The target is a DUF3806 domain-containing protein from Bacteroidota.

Target sequence: MNSVLKNTINYRKEWNKKLKKMIINNLEKIVKESGLKAEVIVHDQYEGLEAISLFAGAKESGIYEKVSDGVKKPLIRTGGMLMFQQLFNGKISIWVNYPYIEGIGDPKAPKMLEIVRPHELKEVNILRYAEQFVEAITEWEDYDDDLPPAAGIGFNHQAASIK

Starting minibinder sequence: MSSKEIAKVLGKLLKRGAEEGSKGKIEIPKELEELTKNVSPENFEKLEKLAKKYSSKYTDGYYKISVENVLSKIKEQLEEEAAQ

Predicted structure:
Amino acid sequence: MNSVLKNTINYRKEWNKKLKKMIINNLEKIVKESGLKAEVIVHDQYEGLEAISLFAGAKESGIYEKVSDGVKKPLIRTGGMLMFQQLFNGKISIWVNYPYIEGIGDPKAPKMLEIVRPHELKEVNILRYAEQFVEAITEWEDYDDDLPPAAGIGFNHQAASIK
Amino acid sequence: MSSKEIAKVLGKLLKRGAEEGSKGKIEIPKELEELTKNVSPENFEKLEKLAKKYSSKYTDGYYKISVENVLSKIKEQLEEEAAQ
Repeated sequence: MNSVLKNTINYRKEWNKKLKKMIINNLEKIVKESGLKAEVIVHDQYEGLEAISLFAGAKESGIYEKVSDGVKKPLIRTGGMLMFQQLFNGKISIWVNYPYIEGIGDPKAPKMLEIVRPHELKEVNILRYAEQFVEAITEWEDYDDDLPPAAGIGFNHQAASIK
Repeated sequence: MSSKEIAKVLGKLLKRGAEEGSKGKIEIPKELEELTKNVSPENFEKLEKLAKKYSSKYTDGYYKISVENVLSKIKEQLEEEAAQ
């Protein structure tokens, strides 16, 4: 077994034994302590492709699309998502999926924050990624000036509440 | 896993993403479904193009990113199998 394959096996063991649970617990702690309106979601359907995400939810945008005479439907605004994604080689990819409003353009491409080995991912890193996530969704909301900003959970609230 | 086994995972991800990650607004074309069942070096470029086209419309980031991750792995496995 070459060293690359052995590392993959060890990385997957670190995820299964400790890291997955540590990520879940820390994200839940951040939600609870910061008051961030988000949900921790576990994607464990496919071994080797598991992920833990922090999802900022979905809500009506306040914008309506006319479907026919006298009929309109609300367009849904999705909140963003911070994702810790297991790659096939056992490393962890950290991504931000941006908010968007249904029917208004295409969703923005996800932003990769970092790829790390499992042992490099500590509690302080999870907090930093959560801060980067909030910054990214706040910047997205500022870019879309015609829409109300989300609950103002950006720099001021998160910086005061996390850790 | 063989490239064909990984492509079956791709098929499941594409279908689940269309059902759960898009609120059923996206229908996976039969051509794409058949490509995931019969992946080969000759058809991979078409498989990748179609899979990315439809998954780019998903609202759920997990399915979006997982599809890209699995496509990358299929490509690597096809190349490895060709080198044997």

Every structure and every effect on binding described here is predicted by computer, not measured.

The first mutant puts arginine in place of Lys12, in the binder's helix 1, and aspartate in place of Tyr62, in helix 4. In the starting template, Lys12 rests on the target's Tyr46, while Tyr62 lies against target residues His43, Ala51 and Met83 and hydrogen-bonds to the backbone of Leu49. The pair is predicted to be damaging, and the template stays. No reliable bound arrangement emerges. A short, charged side chain probably suits the ring's largely nonpolar site poorly, though either replacement could be responsible.

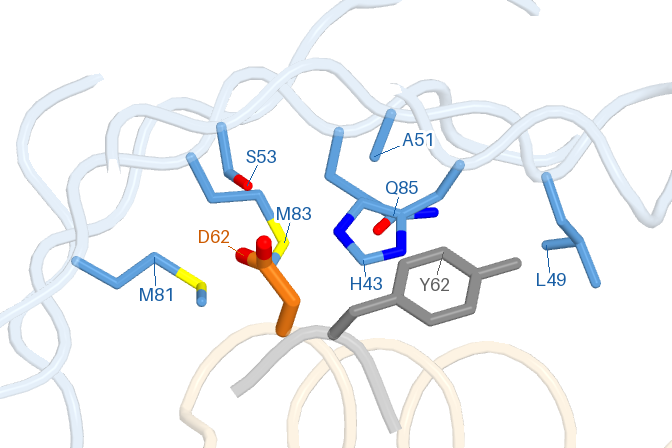
Aspartate in place of Tyr62, overlaid on the template's pose near target His43, Leu49, Ala51 and Met83, with the old side chain gray, the new one orange and target residues blue. In every panel, a dashed line is a polar contact in that particular model; the discussion ignores those that don't recur across predictions.

Next comes arginine in place of Lys25, a binder loop residue with no lasting target contact. This is predicted to be tolerated, with no gain, and is not kept. The arginine forms a salt bridge with the target's Glu102 but also sits near the target's Lys73, so attraction and repulsion may cancel.

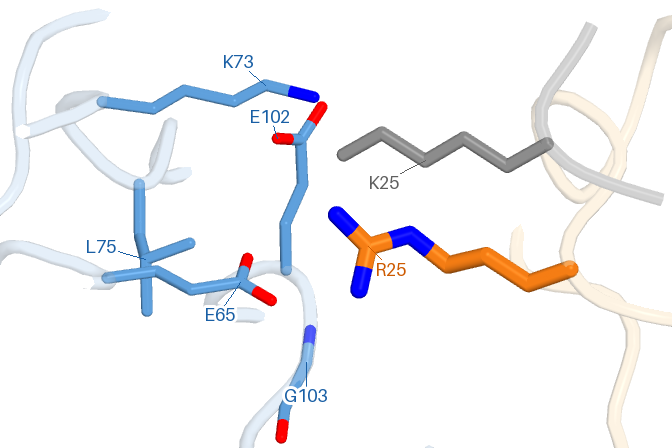
Arginine in place of Lys25, with target Lys73, Leu75 and Glu102.

The binder's Ile65, in helix 4, nestles against the target's Met83, Gln85 and Trp95. Methionine in its place is predicted to be neutral, so isoleucine stays. Of those partners the methionine keeps only Trp95, while the binder's Lys23 gains a salt bridge to target Glu102. The position seems to accept more than one hydrophobic shape.

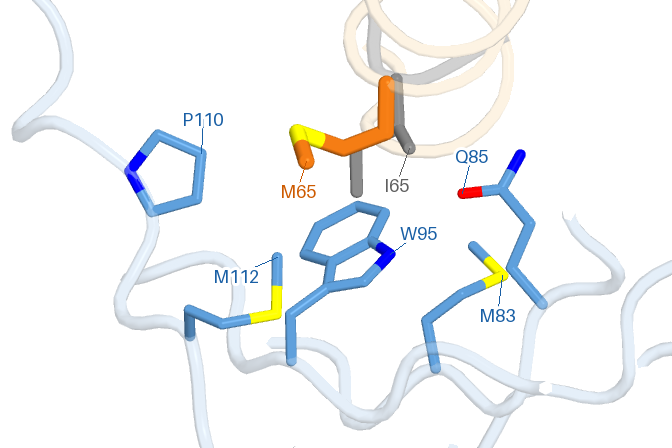
Methionine in place of Ile65, with target Met83, Gln85 and Trp95.

One position earlier, a mutant has arginine in place of Lys64, which only grazes the target's Asn97, Pro107 and Lys108. The replacement is predicted to be strongly advantageous, and this mutant becomes the template. Arg64 hydrogen-bonds to the target's Asn97 and the backbone of Lys108, and leans on Pro110. Arginine's broad, flat tip offers several hydrogen-bond donors, which probably lets it bridge a target strand and loop as lysine does not. Nearby, binder Tyr62 gains contact with target Tyr46, binder Glu68 with Trp95, and binder Asn69 with Ser93, although Lys12 lets go of Tyr46.

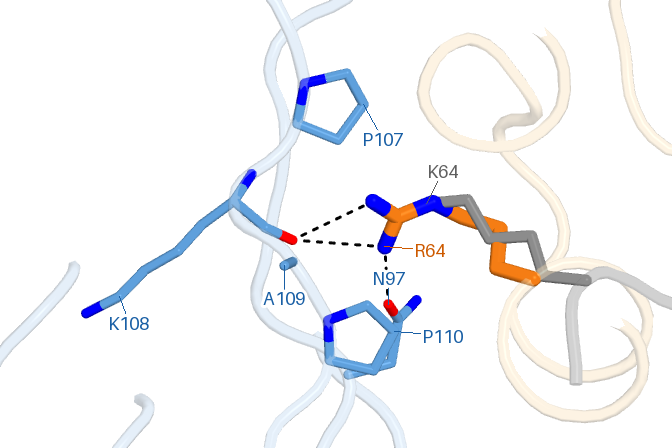
Arginine in place of Lys64, with target Asn97, Lys108 and Pro110.

Two replacements follow in helix 1: arginine in place of Val9, which touches the target's Phe88, and isoleucine in place of Arg16, which skims the target's Tyr46. Together they are predicted to be severely damaging, and both are dropped. The mutant cannot be placed on the target with confidence. A long, charged side chain where valine meets an aromatic ring is a plausible cause, but the two effects are not separated.

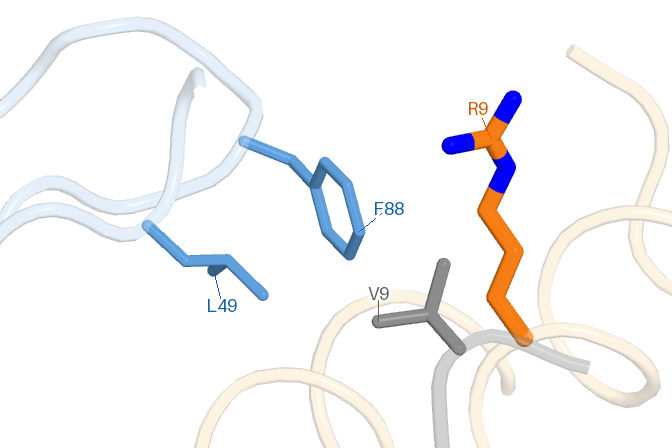
Arginine in place of Val9, with target Leu49 and Phe88.

Back in helix 4, histidine goes in place of Tyr62 and threonine in place of Asn69. The tyrosine covers the target patch around His43, Tyr46 and Met83. The asparagine hydrogen-bonds to the target's Gln85, Ser93 and Trp95 and sits against Leu87. This combination is predicted to be highly damaging and is not adopted. There is no dependable complex to inspect. Histidine is smaller and more polar than tyrosine, and threonine lacks the amide with which asparagine both donates and accepts hydrogen bonds, so both sites may suffer.

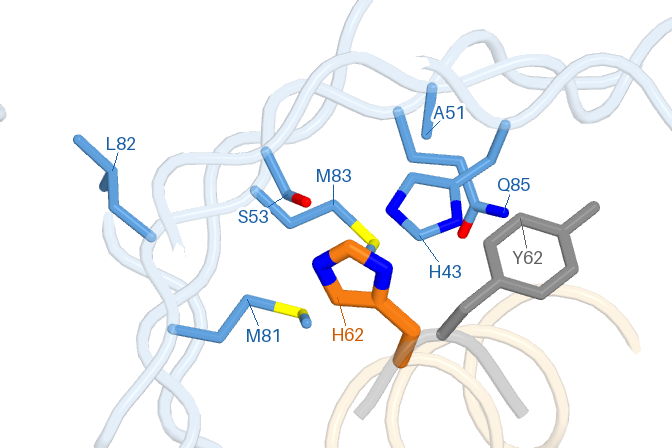
Histidine in place of Tyr62, overlaid on the template's pose near target His43, Ala51 and Met83.

Another mutant carries glutamate in place of Ile65 and glycine in place of the binder's Lys73. The isoleucine meets the target's Met83, Trp95 and Pro110, and the lysine, further along helix 4, lies on its Phe88. The prediction is heavily damaging, leaving the template as it is. Glu65 still reaches Trp95 and Pro110 but loses Met83, and Gly73 hardly reaches Phe88. The binder shifts, gaining helix 1 contacts while Asn69 loses its bond to target Gln85. Charge in a hydrophobic site is probably costly, and glycine may both give up packing and loosen the helix.

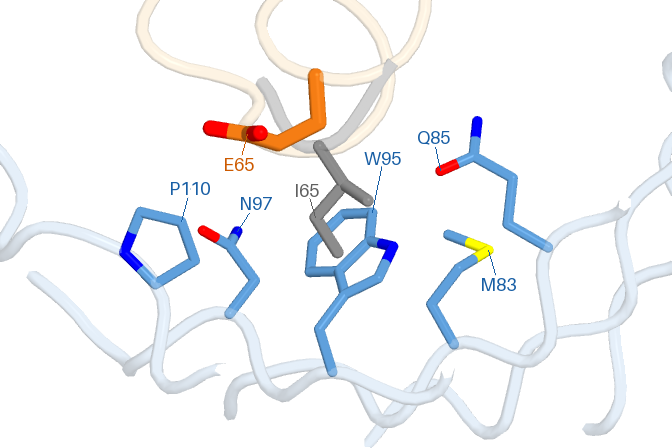
Glutamate in place of Ile65, with target Met83, Trp95 and Pro110.

Phenylalanine in place of Leu13 is paired with threonine in place of Ser66. From helix 1, the leucine contacts the target's Tyr46; from helix 4, the serine hydrogen-bonds to its Gln85. The mutant is predicted to be damaging and is set aside. Locally little seems amiss, since Phe13 adds target Leu49 and Thr66 keeps the bond. Elsewhere, however, the contacts that binder residues Tyr62, Glu68 and Asn69 gained alongside Arg64 disappear. Extra bulk at either position may nudge helix 4 out of its seat.

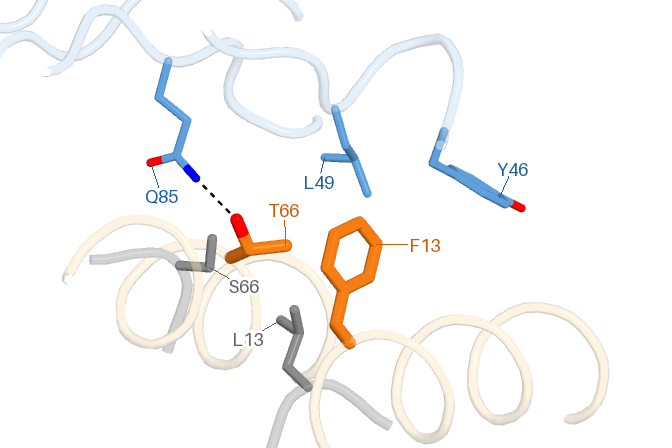
Phenylalanine in place of Leu13 and threonine in place of Ser66, with target Tyr46, Leu49 and Gln85.

Threonine in place of Ser66, the partner of target Gln85, appears again, now with valine in place of Arg16, which only brushes target Tyr46. This pairing is predicted to be very damaging, and neither replacement is retained. Both new residues keep the old contacts, and binder Ile6 picks up target Phe88, but the same helix 4 contacts vanish as in the previous mutant. That casts suspicion on the shared threonine, whose branched side chain is less comfortable in a helix, though neither mutant tests it alone.

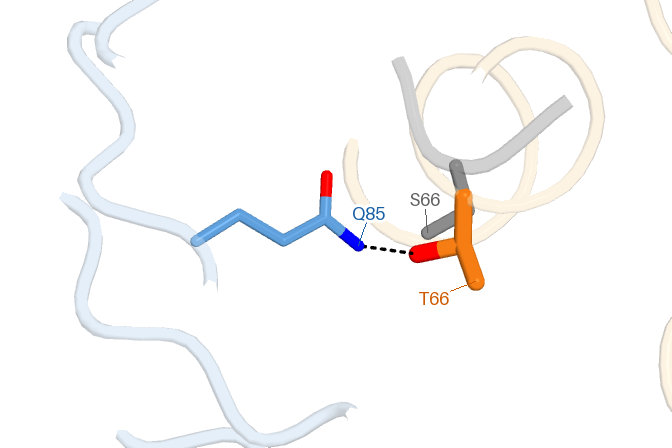
Threonine in place of Ser66, with target Gln85.

The next mutant has phenylalanine in place of Tyr62 and glutamine in place of the binder's Lys73. Besides covering the His43 and Met83 patch, the tyrosine bonds to the target's Leu49 backbone, while the lysine rests on its Phe88. Predicted to be strongly advantageous, the pair enters the template. Phe62 holds on to the target's His43, Tyr46 and Met83 without the hydrogen bond, which suggests that the ring matters more than the hydroxyl. Gln73 lies against target Leu87 and Phe88 and bonds to the Phe88 backbone. That added anchor may explain the gain, but the replacements arrive together.

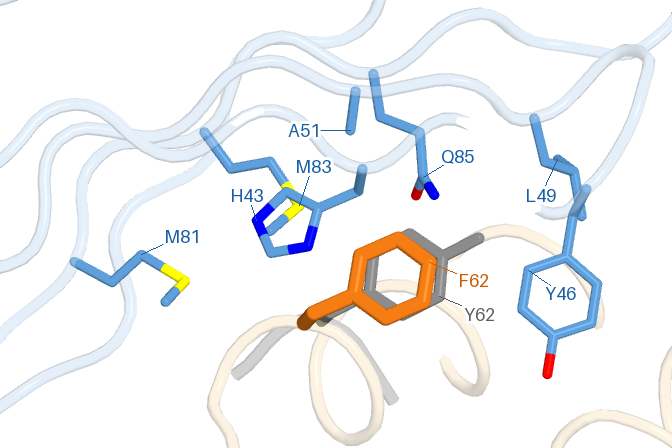
Phenylalanine in place of Tyr62, with target His43, Tyr46, Leu49 and Met83.

Tyrosine then returns in place of Phe62, along with leucine in place of Arg16. The phenylalanine touches target His43, Tyr46 and Met83, and the arginine sits at the fringe of Tyr46. The changes are predicted to be tolerated, and the template is unchanged. Tyr62 keeps His43 and Met83, Leu16 makes only glancing contact, and binder Lys12 settles on Tyr46. Either ring appears to serve at position 62, hinting that the preceding gain owes more to position 73.

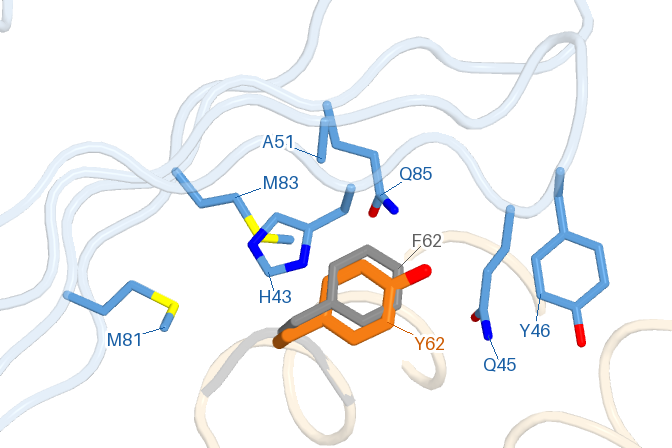
Tyrosine in place of Phe62, with target His43, Tyr46 and Met83.

A single replacement puts isoleucine in place of Asn69, the binder's hydrogen-bond partner for Gln85, Ser93 and Trp95 on the target's strands. It is predicted to be severely damaging, so asparagine remains. No convincing bound position is found. Isoleucine is similar in size, but its side chain cannot form hydrogen bonds, so this polar network is probably central to the modelled interface.

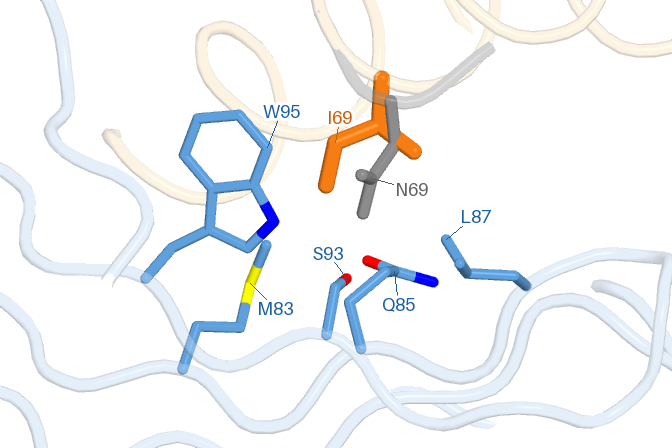
Isoleucine in place of Asn69, with target Gln85, Leu87, Ser93 and Trp95.

Now tyrosine in place of Phe62 is combined with glutamate in place of Gln73. The old residues occupy the target's His43 and Met83 patch and its Leu87 and Phe88 site, respectively. The predicted effect is neutral, and neither is carried forward. Tyr62 again touches His43 and Met83. Glu73 preserves the glutamine's contacts and adds a bond to the target's Asn89 backbone. Reach and hydrogen bonding seem to matter more here than whether the side chain is neutral or acidic.

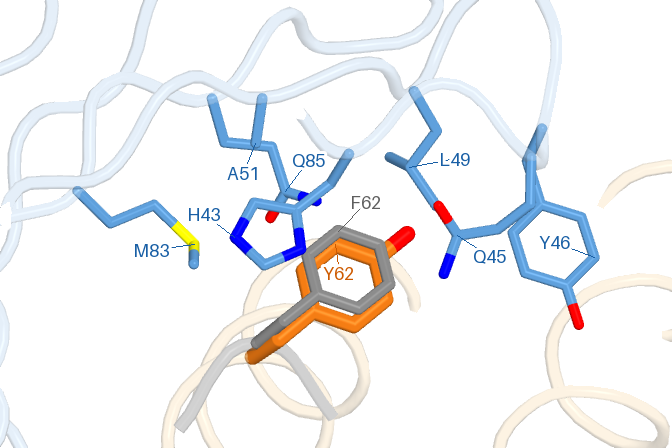
Tyrosine in place of Phe62, with target His43, Ala51 and Met83.

A mutant spanning both helices has glutamate in place of Arg16, which scarcely meets target Tyr46, and leucine in place of Glu68, which lies on target Trp95 and Pro110. It is predicted to be advantageous and becomes the template. Glu16 hydrogen-bonds to the target's Gln45 and Tyr46 and presses against the latter. Leu68 keeps the same partners as before, but offers those rings a hydrophobic surface without a charge. Either change could account for the improvement.

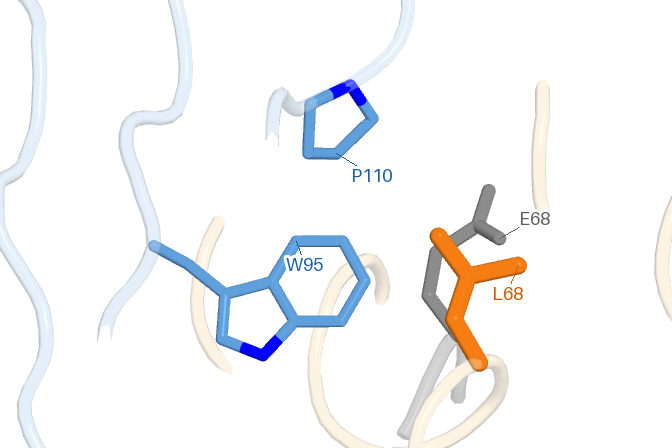
Leucine in place of Glu68, with target Trp95 and Pro110.

In helix 4, methionine goes in place of Gly61 and leucine in place of Gln73. The glycine is just within reach of the target's Met81, Met83 and Asn97, and the glutamine holds its Leu87 and Phe88. The result is predicted to be damaging, and the template stands. Met61 does fit against Met81 and Asn97, but Leu73 gives up Leu87 and the backbone bond. The bonds from binder Arg64 to target Asn97 and from binder Glu16 to target Gln45 also go. The added packing apparently cannot repay the lost hydrogen bonds.

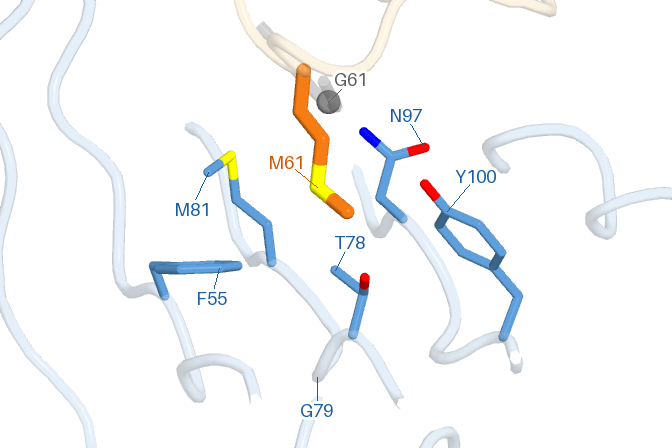
Methionine in place of Gly61, with target Met81, Asn97 and Tyr100.

Methionine in place of Ile65 is tried again, this time with lysine in place of Leu68. Both old residues touch the target's Trp95 and Pro110, and the isoleucine also meets Met83. The two are predicted to be tolerated but bring no advance and are not kept. Met65 spreads further, onto target Met81, Val96 and Asn97, so a wider footprint need not mean a better design. Lys68 retains the leucine's partners, probably through the hydrocarbon part of its side chain.

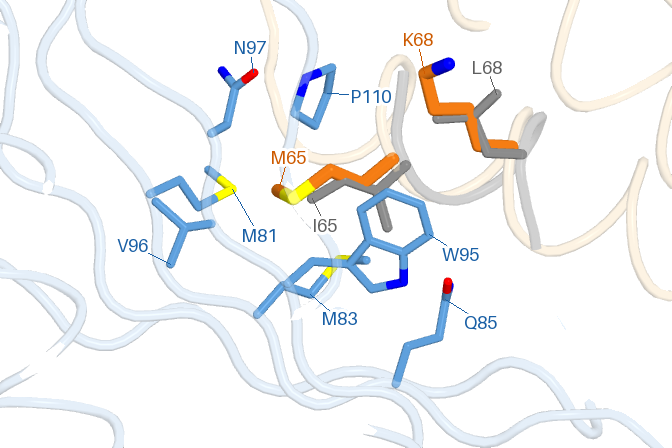
Methionine in place of Ile65 and lysine in place of Leu68, with target Met83, Trp95, Asn97 and Pro110.

Lysine in place of Glu16 reverses the charge of the binder residue that bonds to target Gln45 and Tyr46. The swap is predicted to be tolerated, and glutamate stays. Lys16 loses both bonds and only brushes Tyr46, while binder Lys23 gains a salt bridge to target Glu102. The bonds from position 16 thus look dispensable. Since lysine also serves at position 68, the earlier gain may have come from removing Glu68, although no mutant isolates that change.

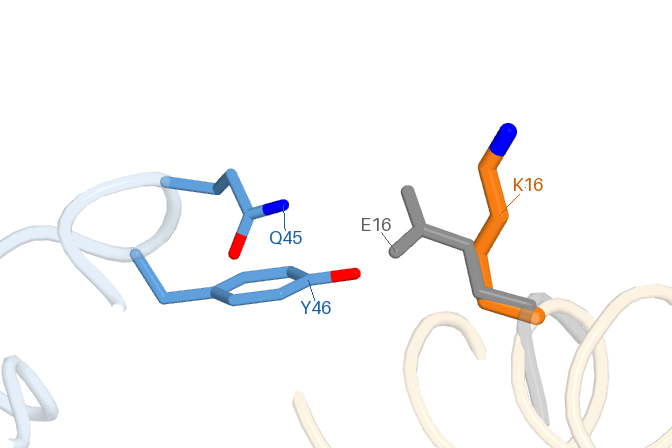
Lysine in place of Glu16, with target Gln45 and Tyr46.

The best design overall is the current template, with glutamate in place of Arg16, phenylalanine in place of Tyr62, arginine in place of Lys64, leucine in place of Glu68 and glutamine in place of Lys73. Against the start, this set is predicted to be strongly advantageous, and the interface is modelled with confidence.

Final sequence: MSSKEIAKVLGKLLKEGAEEGSKGKIEIPKELEELTKNVSPENFEKLEKLAKKYSSKYTDGFYRISVLNVLSQIKEQLEEEAAQ

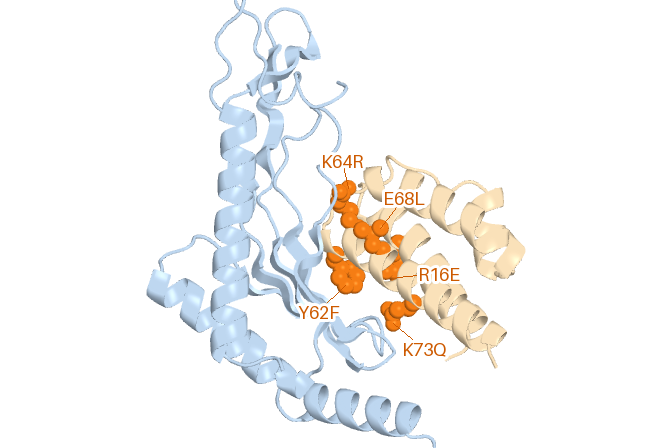
The whole final complex, with the target pale blue, the binder pale orange and the side chains that differ from the start as orange spheres.

For this target, the predictions favor a binder that lays helix 4 across the strands with well-placed polar anchors. These are arginine at 64 for the target's Asn97 and Lys108 backbone, asparagine at 69 for its Gln85, Ser93 and Trp95, and glutamine or glutamate at 73 for the backbone around its Phe88. Arg64 and Asn69 have the firmest support, because single replacements test them.

Between the anchors, the predictions favor phenylalanine or tyrosine at binder position 62, isoleucine or methionine at 65, serine at 66, and leucine or perhaps lysine at 68. Helix 1 adds Val9 and Leu13 against the target's Phe88 and Tyr46, while positions 16 and 25 appear more forgiving. The clearest thing to avoid is trading a polar anchor for a hydrophobic side chain. Paired replacements also argue, less directly, against acidic residues at 62 or 65, histidine at 62, arginine at 9, threonine at 66 and glycine at 73.